This site on a J domain-containing protein posed a mixed chemical problem. It offered a small patch of nonpolar surface, set among acidic side chains and exposed loop backbone. A binder had to cover the greasy part while giving the polar groups around it something in exchange for water.

The target sequence: MKKIVDYRKLLGVQKDAELKELKTVYRNLMKEYHPDKFQESDEAKLAAETKSKEIIEAYHFLVSIAPETLAGSIEEYTSTITSCGIADYNWAGLVLTVHFLDGSGYEYFEVPKAIYVKLVNADSPGRFARRHIFNSFPYRNIVKLETA

The starting design, a minibinder of 90 residues: SRRRRRRRRRRRIDRILRRIYREFRRLFRNKKHKNKDLYELLRKYMSKDEAEKLFKKHPNLSYEQFMRVAMRQIQRKLAKKAEKEEKKKQ

The two are predicted to dock like this:
Amino acid sequence: MKKIVDYRKLLGVQKDAELKELKTVYRNLMKEYHPDKFQESDEAKLAAETKSKEIIEAYHFLVSIAPETLAGSIEEYTSTITSCGIADYNWAGLVLTVHFLDGSGYEYFEVPKAIYVKLVNADSPGRFARRHIFNSFPYRNIVKLETA
Amino acid sequence: SRRRRRRRRRRRIDRILRRIYREFRRLFRNKKHKNKDLYELLRKYMSKDEAEKLFKKHPNLSYEQFMRVAMRQIQRKLAKKAEKEEKKKQ
């Protein structure tokens, strides 16, 4: 599972980069690694294509967790985490996935195994998550990613 | 107080949703379940038209994804119904 730090390093951006900066950096990197600039060999062209795909992945990921992106739905998010019960959850590769009874779902990134173990063992997983998870980790909305 | 009544209402809706969620999970454990069985489950909680529109709007979702869309629609219906009941008591 790729880490947020690695995506930021790939784009050369800091934790506080705004969407405008992310887009500018993305455009410049895509120009720099455009396969047309590497026509001297098939190997060079393939390397540029691989790099371009990595840049696209990093950009889309960082946009998805950006505060500006999340601000558009913060009222709905706040309502869900305070008022709605957890339907199920799972953890893998430092990512905690939580599905709520209202049909919403979120991925939480960089969640240590120790936090997950405490969640599993909590008397009230919902109360534990509200105190220690829902406002403590980068996150993104799953439902918007899964449905068109 | 109003805050206690709102918390009790939210807890009641939450309990209803958890029961519905368990019904979906029970259905999905049955390897022989079909869209007819899923439709019949939806009809407990929404009209014929609403259920048919839901299938039409989401033809390519997995059963898990479809359940989550259905649960969101059911939650919205329950919340609106509770709002109407409060206004009638005023």
């Amino acid at each position: 599972m790729k880490k947020i730090v690695d995506y930021r390093k790939l784009l050369g951006v800091q934790k506080d980069a705004e969407l405008k900066e992310l887009k500018t950096v993305y455009r410049n990197l895509m120009k720099e690694y455009h396969p047309d600039k590497f026509q001297e060999s098939d190997e060079a062209k393939l390397a540029a294509e691989t790099k371009s795909k990595e840049i696209i992945e990093a950009y889309h990921f960082l946009v998805s967790i950006a505060p500006e992106t999340l601000a558009g739905s913060i009222e709905e998010y706040t309502s869900t985490i305070t008022s709605c019960g957890i339907a199920d959850y799972n953890w893998a590769g430092l990512v905690l996935t939580v599905h709520f009874l209202d049909g919403s779902g979120y991925e939480y990134f960089e969640v240590p195994k120790a936090i997950y173990v405490k969640l599993v063992n909590a008397d009230s997983p919902g109360r534990f998550a509200r105190r220690h998870i829902f406002n403590s980790f980068p996150y993104r909305n799953i439902v918007k990613l899964e449905t068109a | 107080s109003r805050r206690r009544r709102r918390r009790r209402r939210r807890r009641r809706i939450d309990r209803i949703l958890r029961r519905i969620y368990r019904e979906f999970r029970r259905l999905f454990r049955n390897k022989k379940h079909k869209n007819k069985d899923l439709y019949e489950l939806l009809r407990k909680y929404m009209s014929k038209d609403e259920a048919e529109k839901l299938f039409k709007k989401h033809p390519n979702l997995s059963y898990e994804q479809f359940m989550r869309v259905a649960m969101r629609q059911i939650q919205r219906k329950l919340a609106k119904k509770a709002e109407k009941e409060e206004k009638k008591k005023q």

The binder approached with two helices. From helix 1, Leu17, Arg18 and Tyr21 gathered around the target's Leu101, while Asp14 reached the backbone of the target's Gly85. From helix 4, Arg68, Arg72 and Gln75 faced the target's acidic Asp88, Glu76 and Asp102. Structures and outcomes were computed, not measured, by a model that predicted and scored each mutant's interface.

## Mutant 1: Q75E

Q75E scored below the starting design. The binder's glutamine had rested against the target's Asp102, and glutamate did the same. Since the shape hardly changed, the likely cost was placing one negative charge beside another.

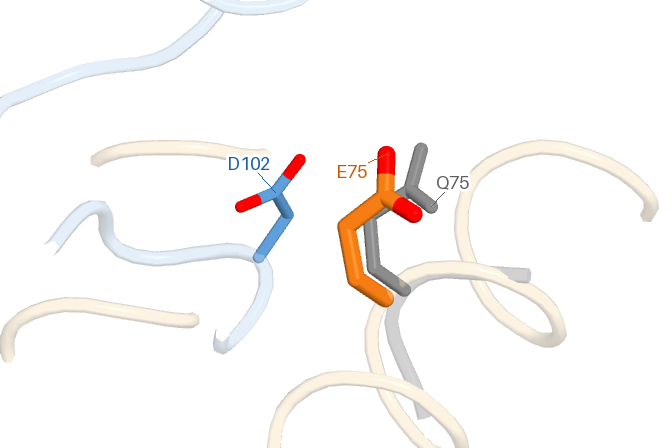
Q75E beside the target's Asp102, with the old side chain gray, the new one orange and target residues blue. Here and below, any dashes link polar atoms that lie close in one sampled model; the text goes by what most predictions agree on, which may be fewer bonds.

## Mutant 2: R72A

R72A scored about level with the start, which remained the best design so far. Arginine had formed a salt bridge with the target's Glu76 and a hydrogen bond between its backbone and that of Asp102. Alanine only grazed Asp102 and Gly103, so those bonds appeared dispensable.

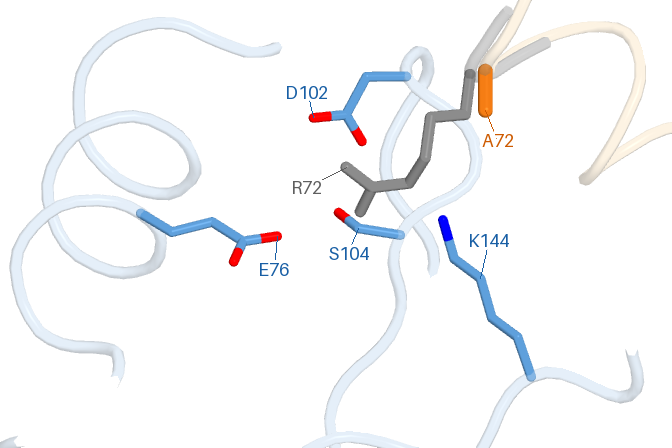
R72A with the target's Glu76, Asp102, Ser104 and Lys144.

## Mutant 3: R72M

With R72M, the binder scored below the start. Methionine gave up the same bonds as alanine, but this time the binder shifted. Its Gln65 reached the target's Lys144 and Leu145, while its Asp14 and Tyr21 lost the target's Gly85 and Leu101, respectively. That disturbance of helix 1 may have made the difference.

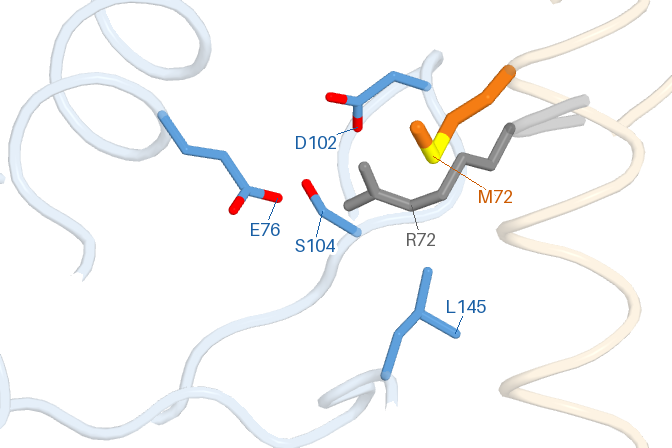
R72M with the target's Glu76, Asp102, Ser104 and Leu145.

## Mutant 4: R68Y

R68Y scored far below the start. The binder's Arg68 had made a salt bridge with the target's Asp88 and a hydrogen bond with His99, both on strands. Tyrosine lay against His99 but made neither bond, and the binder's Tyr21 left the target's Leu101. A neutral ring was apparently a poor substitute for a long, positive side chain.

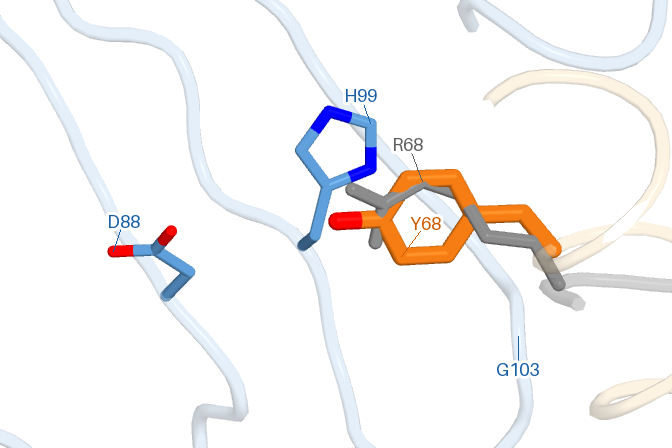
R68Y with the target's Asp88, His99 and Gly103.

## Mutant 5: D14W+R68T+R72M

The combination D14W+R68T+R72M scored far below the start. The binder could not be placed reliably, leaving no new contacts to interpret. Losing the binder's Arg68 was a plausible cause, but the three replacements could not be separated.

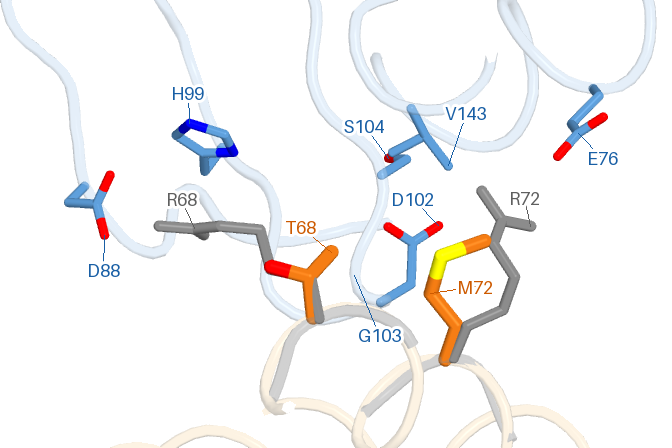
R68T and R72M laid onto the earlier design's pose, near the target's Glu76, Asp88, His99 and Asp102.

## Mutant 6: D14Y+R18L+R68H

D14Y+R18L+R68H scored below the start. Tyrosine and leucine both met the target's Leu101, but the hydrogen bonds to its backbone at Gly85 and Ile86 disappeared. The binder moved, and its His68 bonded to the backbone of the target's Asp102 and Ser104, abandoning Asp88. The new contacts seemingly did not repay the lost ones.

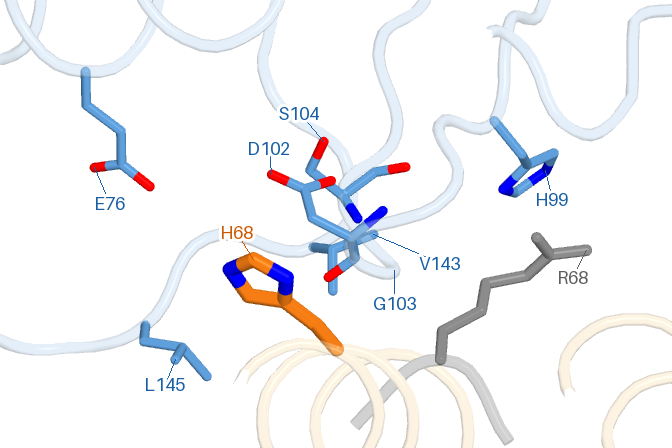
R68H among the target's His99, Asp102, Gly103, Ser104, Val143 and Leu145.

## Mutant 7: R72L

R72L scored below the start. Leucine only brushed the target's Asp102, and the binder shifted as it had with methionine, again loosening helix 1 from the target's Gly85 and Leu101. Because alanine had been tolerated, the trouble probably came from adding nonpolar bulk more than from removing charge.

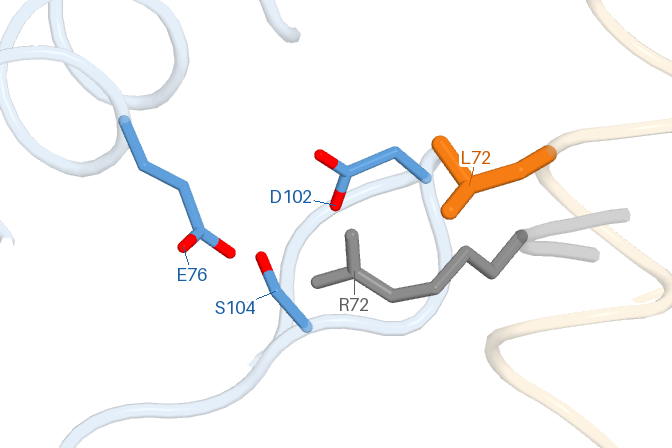
R72L with the target's Glu76, Asp102 and Ser104.

## Mutant 8: M71F

The M71F mutant scored far below the start. Methionine, on helix 4, had scarcely reached the target, whereas phenylalanine pressed on its Leu101 and Gly103. The binder's Arg25 gained a salt bridge to the target's Asp88, but its Tyr21 lost both Asp88 and Leu101, and its Asp14 lost Gly85. The ring may have crowded helix 1.

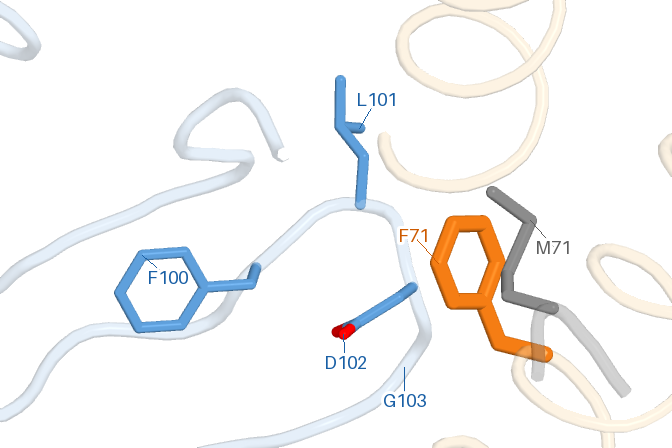
M71F with the target's Phe100, Leu101, Asp102 and Gly103.

## Mutant 9: D14N

D14N scored above the start and became the best design so far. Aspartate had bonded to the target's backbone at Gly85, and asparagine bonded at both Gly85 and Ser83. An amide can donate hydrogen bonds as well as accept them, which probably suited this stretch of backbone. The binder's Arg72 lost its bond to the target's Asp102, without cancelling the gain.

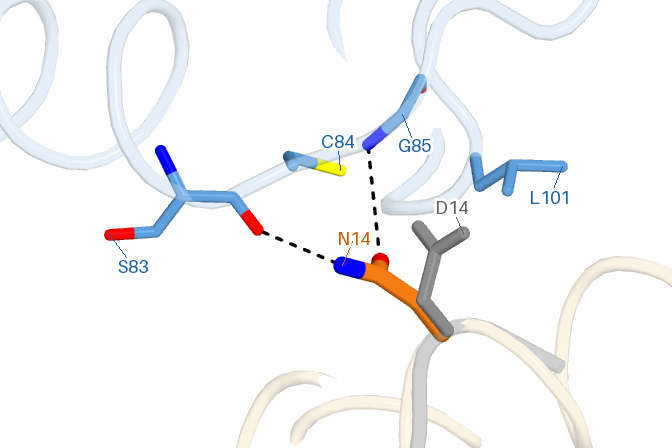
D14N with the target's Ser83, Cys84, Gly85 and Leu101.

## Mutant 10: L17F

Added to the D14N design, L17F scored far below it. The binder's Leu17 had sat against the target's Leu101, and with phenylalanine no dependable arrangement emerged. Perhaps the space could not take a rigid ring.

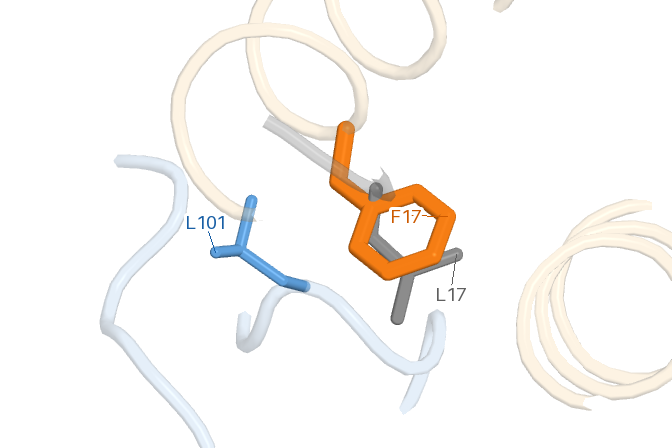
L17F beside the target's Leu101.

## Mutant 11: L17K+R18L+M71Q

L17K+R18L+M71Q scored far below the D14N design. All three binder positions had bordered the target's Leu101, and their new placement was uncertain. Bringing a charge and an amide toward that nonpolar side chain may have hurt, as may losing Arg18's bond to the target's backbone.

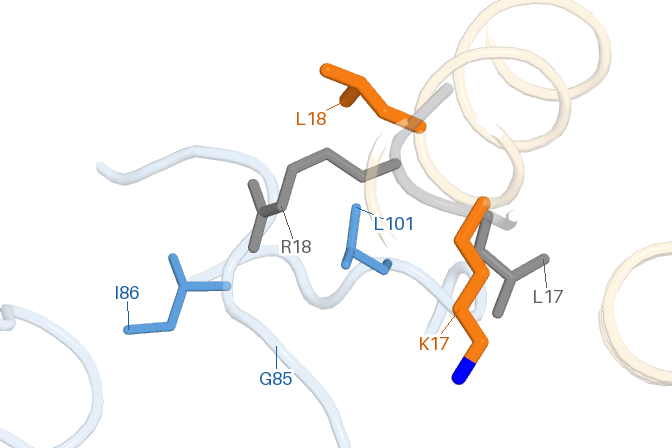
R18L and L17K with the target's Gly85, Ile86 and Leu101.

## Mutant 12: L17I

With L17I, the binder scored far below the D14N design. No trustworthy complex was predicted, so contacts could not explain the drop. Isoleucine matches leucine in size but branches closer to the backbone, suggesting that shape mattered opposite the target's Leu101.

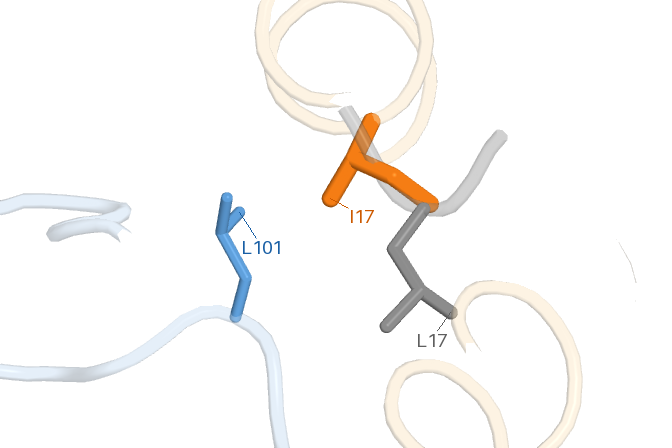
L17I beside the target's Leu101.

## Mutant 13: Y21W+R72S+Q75M

Y21W+R72S+Q75M scored about even with the D14N design and was not kept. Tryptophan covered the target's Ala87, Asp88 and His99 but lacked tyrosine's hydrogen bond to Asp88. Serine traded the Glu76 salt bridge for a bond to the target's Asp102 backbone, and methionine reached Leu101. The binder shifted, and its Asn14 lost its bonds to the target's backbone, so gains and losses may have balanced.

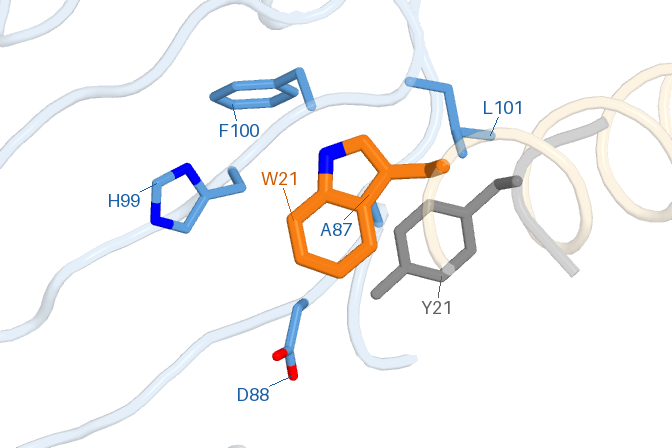
Y21W with the target's Ala87, Asp88, His99, Phe100 and Leu101.

## Mutant 14: L17A+Q75Y+A79R

L17A+Q75Y+A79R scored above the D14N design, and all three replacements were carried forward with D14N. Where glutamine had met only the target's Asp102, tyrosine also spread across Cys84 and Leu101. The binder's Ala17 still touched Leu101, its Asn14 now did too, and its Arg79 found no lasting partner. A smaller residue on helix 1 may have complemented a larger one on helix 4, but no replacement was tested alone.

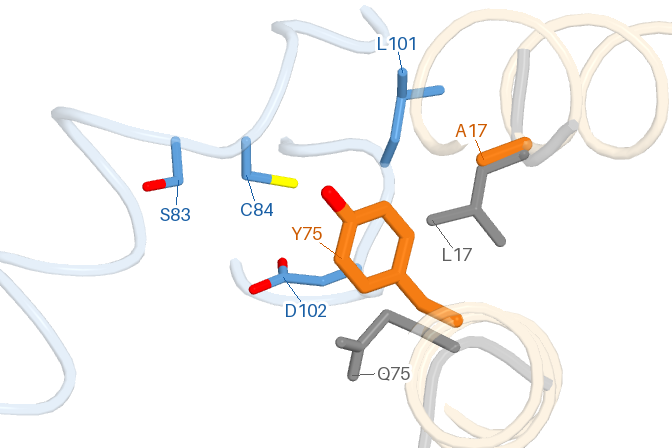
Q75Y and L17A with the target's Ser83, Cys84, Leu101 and Asp102.

## Mutant 15: R18Y+L61A+Y75N

R18Y+L61A+Y75N scored below the best design so far. The binder's Tyr18 stayed on the target's Leu101 but lacked arginine's bond to the Ile86 backbone. Ala61, in a binder loop, lost leucine's contact with the target's Thr147, and the binder's Asn75 reached only Asp102. Any of these losses could have contributed.

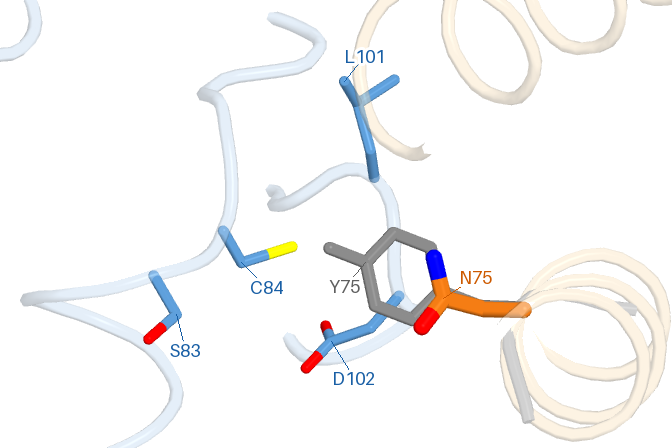
Y75N with the target's Ser83, Cys84, Leu101 and Asp102.

## Mutant 16: R72K

R72K scored on a par with the best design so far and was not adopted. By now the binder's Arg72 merely skimmed the target's Asp102 and Gly103, as did lysine. The binder's Arg68 lost its salt bridge to the target's Asp88, and the contacts did not explain why this went unpenalized.

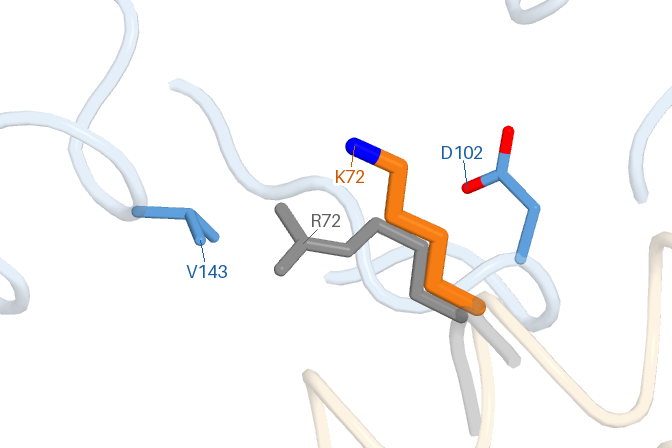
R72K with the target's Asp102 and Val143.

## Mutant 17: N14L

N14L scored below the best design so far. Leucine still touched the target's Cys84, but its side chain could not hydrogen-bond to Ser83 or Gly85. Binder positions 14, 17 and 75 all lost the target's Leu101, suggesting that asparagine had also steadied the surrounding packing.

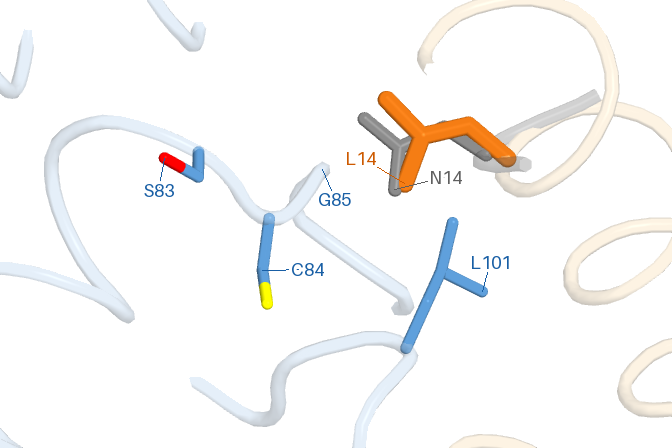
N14L with the target's Ser83, Cys84, Gly85 and Leu101.

## What the target asked of a binder

The best design overall was mutant 14, carrying D14N+L17A+Q75Y+A79R. It scored far above the start, with a confidently predicted interface.

Its sequence: SRRRRRRRRRRRINRIARRIYREFRRLFRNKKHKNKDLYELLRKYMSKDEAEKLFKKHPNLSYEQFMRVAMRQIYRKLRKKAEKEEKKKQ

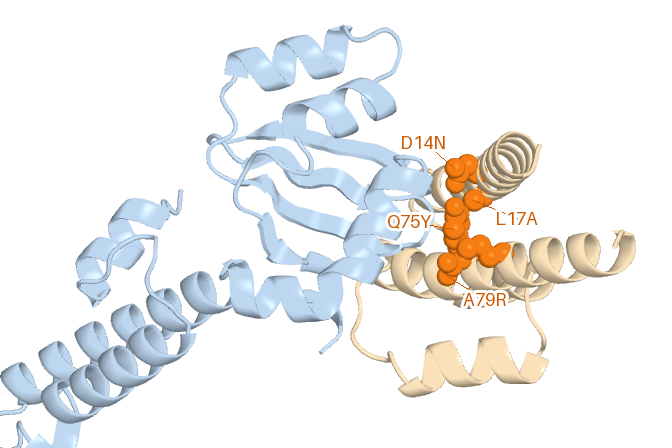
The final complex, with the target pale blue, the binder pale orange and side chains that differ from the start as orange spheres.

The predictions favored a binder that surrounded the target's Leu101 and bonded to the polar groups nearby. On helix 1, that meant asparagine at 14 for the target's Ser83 and Gly85 backbone, and alanine or leucine at 17. Arg18 and Tyr21 supplied bonds to the target's Ile86 and Asp88, though neither was varied alone. On helix 4, the predictions favored arginine at 68, facing the target's Asp88 and His99, and tyrosine at 75, at least alongside the binder's Ala17 and Arg79.

Binder position 72 accepted alanine or lysine, but fared worse with methionine or leucine. The predictions also discouraged glutamate at 75, leucine at 14, tyrosine at 68, isoleucine at 17, and phenylalanine at 17 or 71. Extra nonpolar contact accompanied a gain only when the hydrogen bonds from helix 1 stayed in place.